User: The target is the group 4 capsule polysaccharide lipoprotein GfcB/YjbF from Sinimarinibacterium flocculans.

Target sequence: MATLEDLPYASMFLRVGDRFQALLLLGHVASDGTQTWYGVDGLALQLRDQRVIYSRGLPVDLFESHAAGSRVETPVDCGGDQSVAVPERLHYSRLREQQRFFTEVRESVVCTREAIVTPGYSGMALRIDERVALLPDPRRQTRTRWLAEETGQLLRLEYGEHPWYPQIALYLIKPVAPR

Starting minibinder sequence: NDPGEIELQRVLLILSDKGKPVTVEFSIYKKNGKTKVKIKAKDSNGDPVTISKKTISIVELYIPIIKFFLN

Advisor: All structures and binding outcomes discussed here come from computation, not from experiment.

User: If Q9V+I14E were made in the binder, would predicted binding suffer?

Advisor: No, it is predicted to improve. Both positions lie on the binder's first strand. Q9 hydrogen-bonds to the backbone of target Q21 and rests against A22, whereas valine only grazes target Q21 and L23. Position 14 keeps its backbone hydrogen bond to target Y9, and binder I66 gains contact with target F13. That added hydrophobic contact may help, but neither substitution can be credited alone. This design becomes the reference.

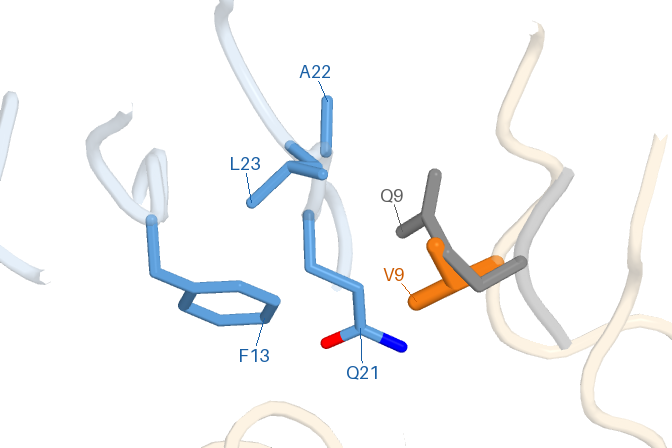
Q9V is shown near target F13, Q21, A22 and L23, with the old side chain gray, the new one orange and target residues blue. Only one of the repeated predictions is pictured each time, with dashes for its possible hydrogen bonds; the description keeps to bonds found in a majority of the models.

User: Is L61Y likely to make the binder stickier?

Advisor: No, predicted binding is about the same. L61, on the binder's helix, lies against target A2, T3 and L7, and tyrosine also reaches L4. Binder Y62 picks up target I173, but binder L8 loses a backbone hydrogen bond to target Q21. The site seems to have room for a ring without rewarding it, and the reference stands.

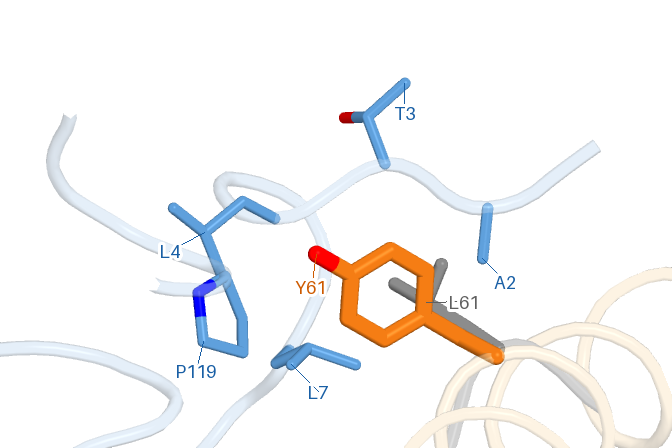
L61Y is shown with target A2, T3, L4, L7 and P119.

User: How does R10K+S57A alter the modelled interaction?

Advisor: It leaves it essentially unaltered. On the first strand, lysine preserves arginine's contact with target V40 and its salt bridge to D41, so either positive side chain appears to serve. On the helix, alanine gives up serine's faint touch on target A2. Neither substitution is kept.

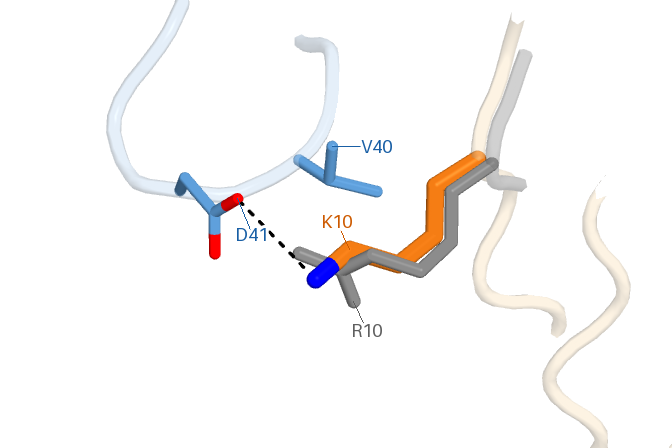
R10K is shown with target V40 and D41.

User: Is the E14A+L61F variant predicted to bind less or more avidly than the reference?

Advisor: About equally avidly, so the reference stays. Alanine at 14 loses the backbone hydrogen bond to target Y9 and only brushes that residue. Phenylalanine at 61 adds target L4 to leucine's contacts, as tyrosine does. Binder Y62 gains target I173, while binder F69 loses target P119. These small gains and losses may cancel.

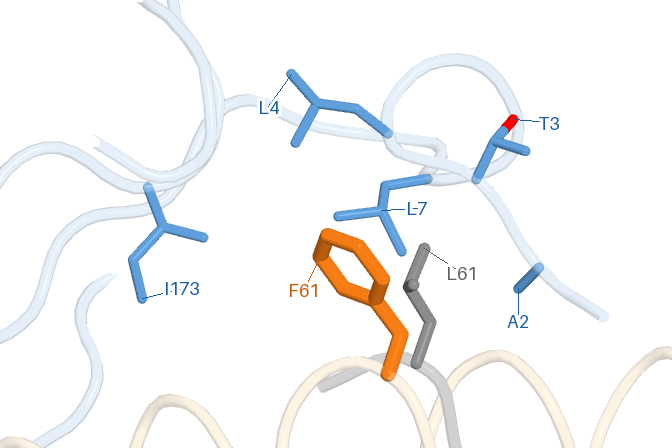
L61F is shown with target A2, T3, L4, L7 and I173.

User: Would L13A+I65V hurt predicted binding?

Advisor: No, it would hold about steady, although the binder shifts on the target. Strand position 13 trades target Y9 and L25 for L23, and valine at helix position 65 keeps target P119 and I173 while adding L4. Binder V11 moves from target L23 to F13 and Q21, and binder R10 loses its salt bridge. The smaller side chains seem to permit a different but comparable fit, which is not carried forward.

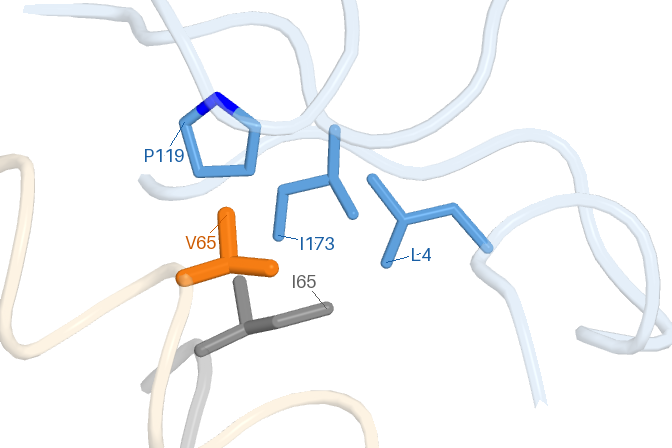
I65V is shown with target L4, P119 and I173.

User: Is L12Q+K30L+K67I likely to make the binder stickier?

Advisor: No, its predicted grip is about unchanged. On the first strand, L12 skims target L25 and V40, while glutamine settles against V40. Position 30 on the second strand and position 67 on the helix stay clear of the target whether they carry lysine or a hydrophobic residue. The reference is retained.

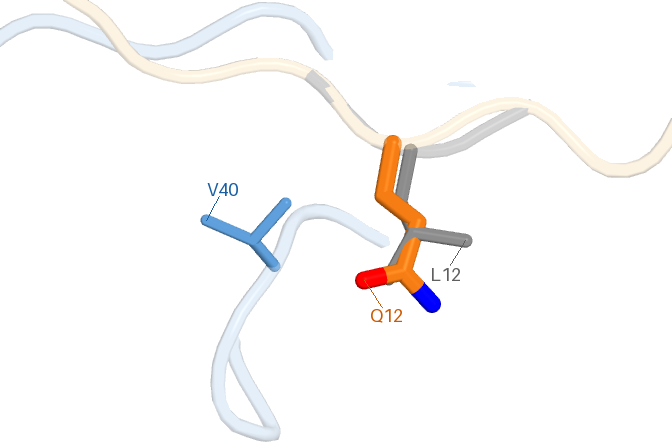
L12Q is shown with target V40.

User: How does L12Q alone alter the modelled interaction?

Advisor: The interaction is enhanced, and L12Q joins the reference. Here glutamine only skims target L25 and V40, just as leucine does, so the contacts do not explain the gain. A polar side chain may suit this marginal position better. Comparison with the previous round suggests that K30L+K67I offsets the benefit.

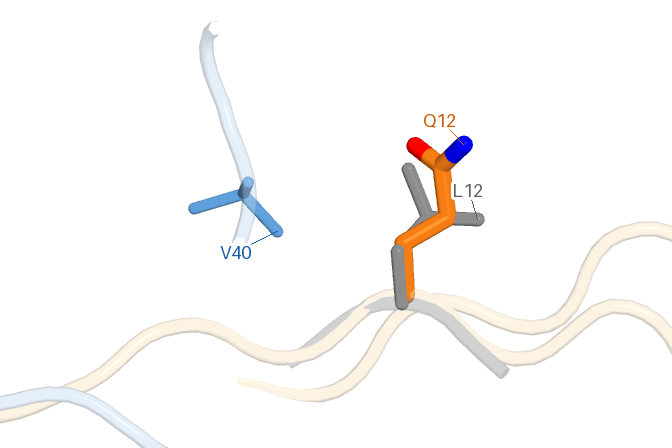
L12Q is shown beside target V40.

User: Is L61Q+I66L+F69V predicted to bind less or more avidly than the reference?

Advisor: Far less avidly, and it is dropped. All three positions are on the helix. The F69 ring touches target F13, P119, Y171 and I173, but valine reaches only F13, though the backbone hydrogen bond to target R15 survives. Leucine at 66 keeps target F13 and loses L23. Glutamine at 61 retains target A2, D6 and L7. Reduced hydrophobic coverage is the likely cause, but the blame cannot be divided among the three.

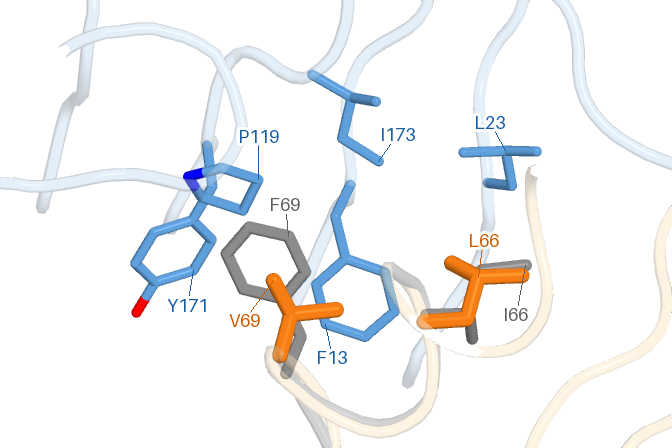
F69V and I66L are shown with target F13, L23, P119, Y171 and I173.

User: If S57E were made, would predicted binding suffer?

Advisor: Yes, it would, so serine stays. S57 has no lasting contact with the target in this reference. Glutamate brushes target M1 and A2, and binder L70 gains target F13, which hardly explains a loss. One possibility is that a negative charge is unwelcome near the target's N-terminal segment, which carries the acidic D6.

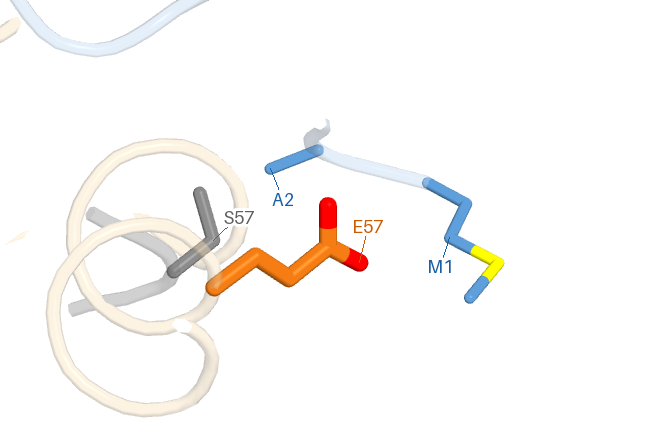
S57E is shown with target M1 and A2.

User: Is S16E+S57E likely to make the binder stickier?

Advisor: No, it is predicted to be less sticky and is set aside. Neither position 16, on the first strand, nor position 57 engages the target before or after, and binder L70 again gains target F13. The contacts offer no explanation, but S57E is unfavorable alone, and S16E does not rescue it.

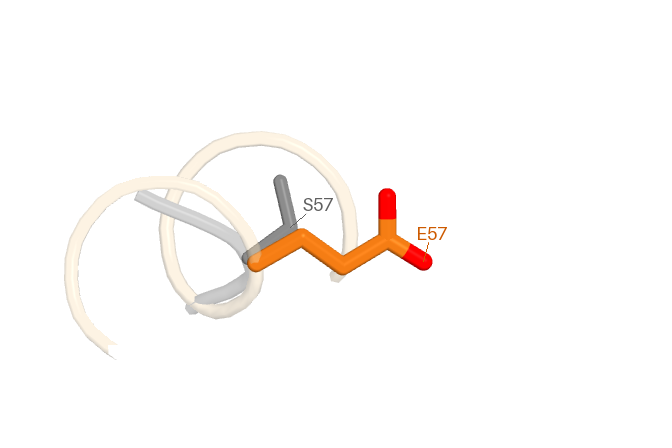
S57E is shown with no target residue close enough to draw.

User: How does T35Y+K53E+P64K alter the modelled interaction?

Advisor: The interaction is enhanced, and all three enter the reference. Position 35 is on the third strand and the others are on the helix, and none engages the target in either form. The only contact change is the loss of binder L8's backbone hydrogen bond to target Q21, so any benefit is presumably indirect. Proline disrupts helical hydrogen bonding, and replacing it might steady the helix, but P64K is not tested alone.

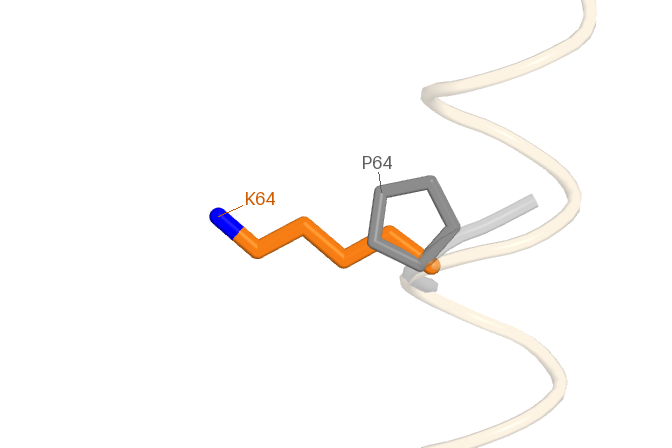
P64K is shown with no target residue near enough to appear.

User: Is L15F+I58K+L61K predicted to bind less or more avidly than the reference?

Advisor: Far less avidly, so the reference holds. Phenylalanine at strand position 15 meets target P8, as leucine does. Lysine at 58 loses isoleucine's light touches on target A2 and P8. Lysine at 61 forms a salt bridge with target D6 and a hydrogen bond to the T3 backbone, but of leucine's nonpolar contacts it keeps only L7. Binder I66 also loses target L23. The new polar bonds may not repay the lost hydrophobic contact, though no single substitution is isolated.

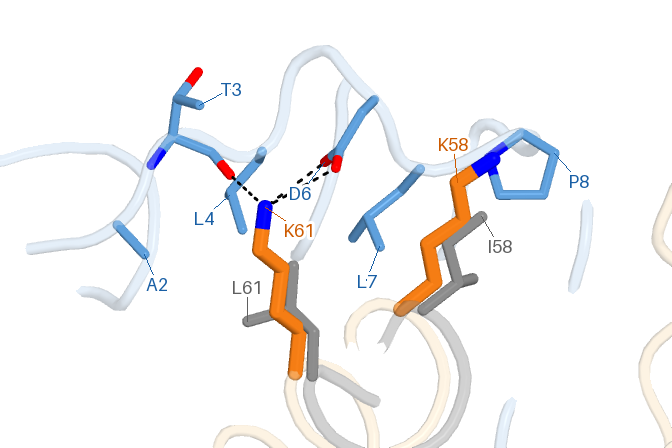
L61K and I58K are shown with target A2, T3, L4, D6, L7 and P8.

User: Would I58L+I66T hurt predicted binding?

Advisor: Yes, severely, and both are discarded. I66 nestles against target F13 and L23, which the smaller, polar threonine scarcely reaches. Leucine at 58 leans on target D6 instead of lightly touching A2, D6, L7 and P8. Binder Y62 loses its hydrogen bond to target S11, and binder R10 loses target V40. I66T is a plausible culprit because it withdraws from a hydrophobic patch, but I58L may contribute.

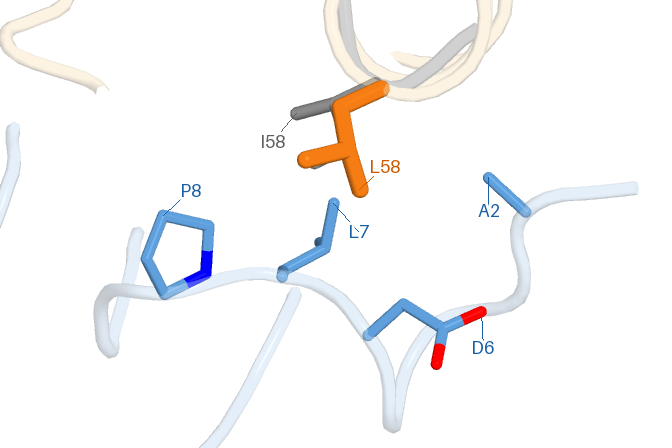
I58L is shown with target A2, D6, L7 and P8.

User: Is L8Y+L61Y+L70H likely to make the binder stickier?

Advisor: No, it is predicted to be far less sticky and is not kept. In the reference, binder L8 grazes target Q21, L70 rests on that same residue, and L61 covers the target's N-terminal segment. The variant cannot be placed reliably on the target, so its contacts are unknown. Since L61Y alone is tolerated in an earlier reference, suspicion falls on the two new rings that could crowd target Q21.

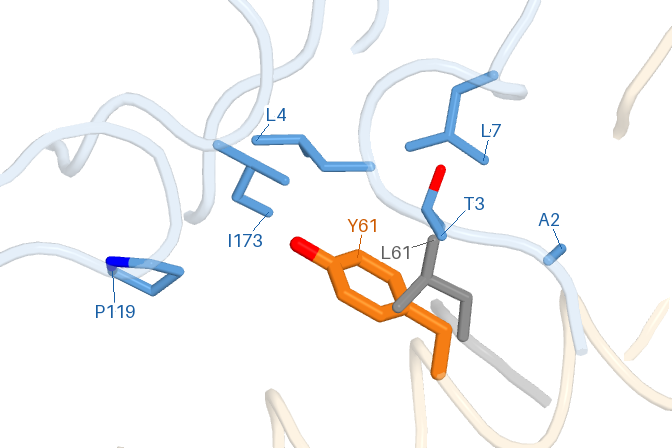
L61Y is shown with target A2, T3, L4, L7, P119 and I173.

User: How does L13F+F69L alter the modelled interaction?

Advisor: It leaves it roughly unaltered, and the reference remains. Binder L13 only brushes target L23 and L25, whereas phenylalanine lies against P8, Y9 and L25. Leucine at 69 loses target P119 but keeps F13, Y171 and I173, the last two of which valine misses. This suggests that reach matters more than aromaticity at 69, although L13F could be masking a cost.

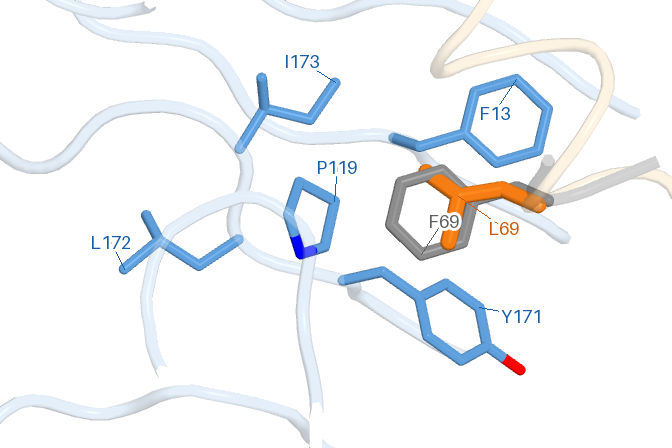
F69L is shown with target F13, P119, Y171, L172 and I173.

User: Is L13I+Y62M predicted to bind less or more avidly than the reference?

Advisor: Far less avidly, so neither is adopted. Binder Y62 spans target L7, L23 and L25 and hydrogen-bonds to S11. Methionine, with no ring or hydroxyl, keeps only L7. Isoleucine at 13 contacts target Y9 and L25, while binder R10 loses target V40 and binder I66 loses target L23. Position 13 accepts alanine and phenylalanine in other pairings, so losing the tyrosine is the likelier cause.

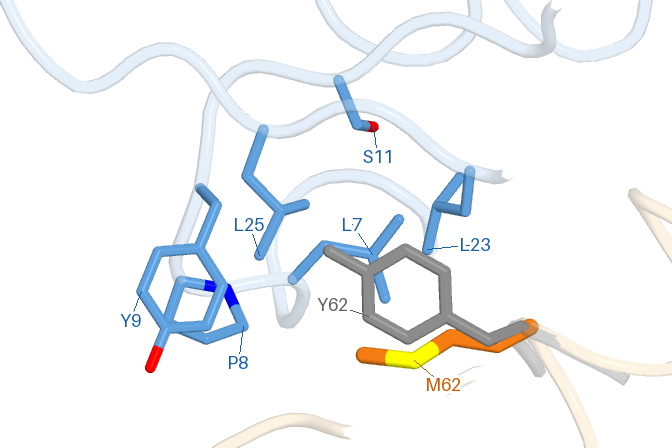
Y62M is shown with target L7, P8, Y9, S11, L23 and L25.

User: If V11E+S57F were made, would predicted binding suffer?

Advisor: Yes, greatly, and the reference is unchanged. Glutamate at 11 keeps valine's contact with target L23 and adds a hydrogen bond to its backbone, while phenylalanine at 57 presses on target A2, which serine only grazes. Yet along the first strand, binder V9, R10 and L15 lose contact with target A22, V40 and P8, respectively. A charge in a hydrophobic spot may unseat the strand, though S57F could share responsibility.

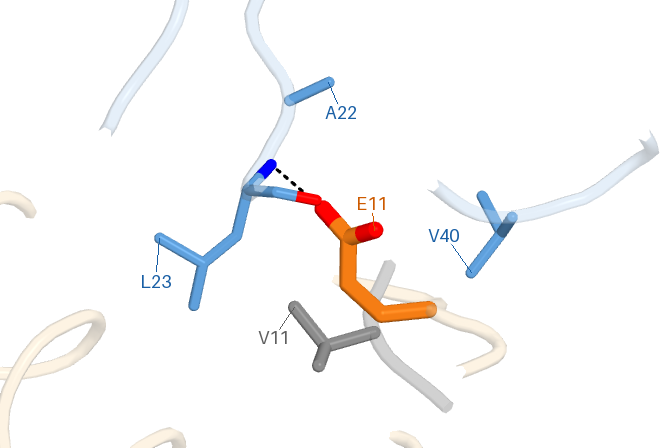
V11E is shown with target A22, L23 and V40.

User: Which design comes out best overall?

Advisor: The best carries Q9V+L12Q+I14E+T35Y+K53E+P64K. It is predicted to bind far better than the starting design, with a confidently modelled interface.

Final sequence: NDPGEIELVRVQLELSDKGKPVTVEFSIYKKNGKYKVKIKAKDSNGDPVTISEKTISIVELYIKIIKFFLN

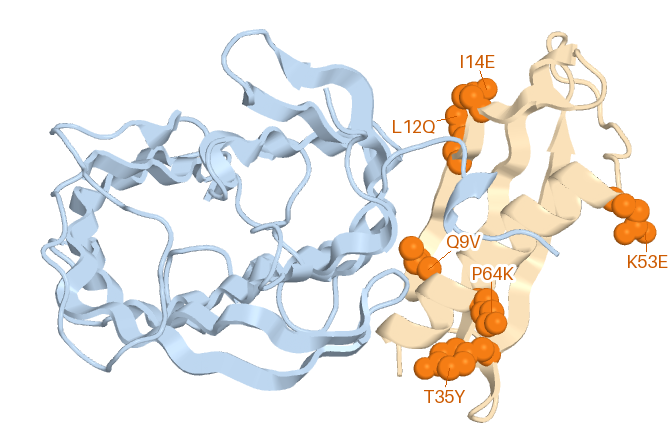
The whole final complex is shown with the target pale blue, the binder pale orange and side chains that differ from the start as orange spheres.

User: What does this target want from a binder?

Advisor: The predictions favor a strand and a helix that together cover a largely hydrophobic surface. On the binder's strand, that means valine at 9 by target A22, arginine or lysine at 10 for target D41, and a nonpolar residue at 11 against target L23. Glutamine is preferred to leucine at 12, the backbone at 14 bonds to target Y9, and L15 meets target P8.

On the helix, they favor leucine or an aromatic residue at 61 for the target's N-terminal segment, and tyrosine at 62 to cover target L7, L23 and L25 while bonding to S11. Isoleucine suits 65, against target P119 and I173, and 66, against target F13 and L23. Position 69 calls for a hydrophobic side chain long enough to reach target Y171 and I173, and L70 rests on target Q21.

They disfavor glutamate at 57. With less certainty, since these substitutions come in combinations, they also disfavor charges at 11, 58 and 61, smaller side chains at 62 and 66, valine at 69, and rings at 8 and 70. An extra hydrogen bond or salt bridge does not appear to make up for lost hydrophobic contact, and positions away from the interface can still influence predicted binding.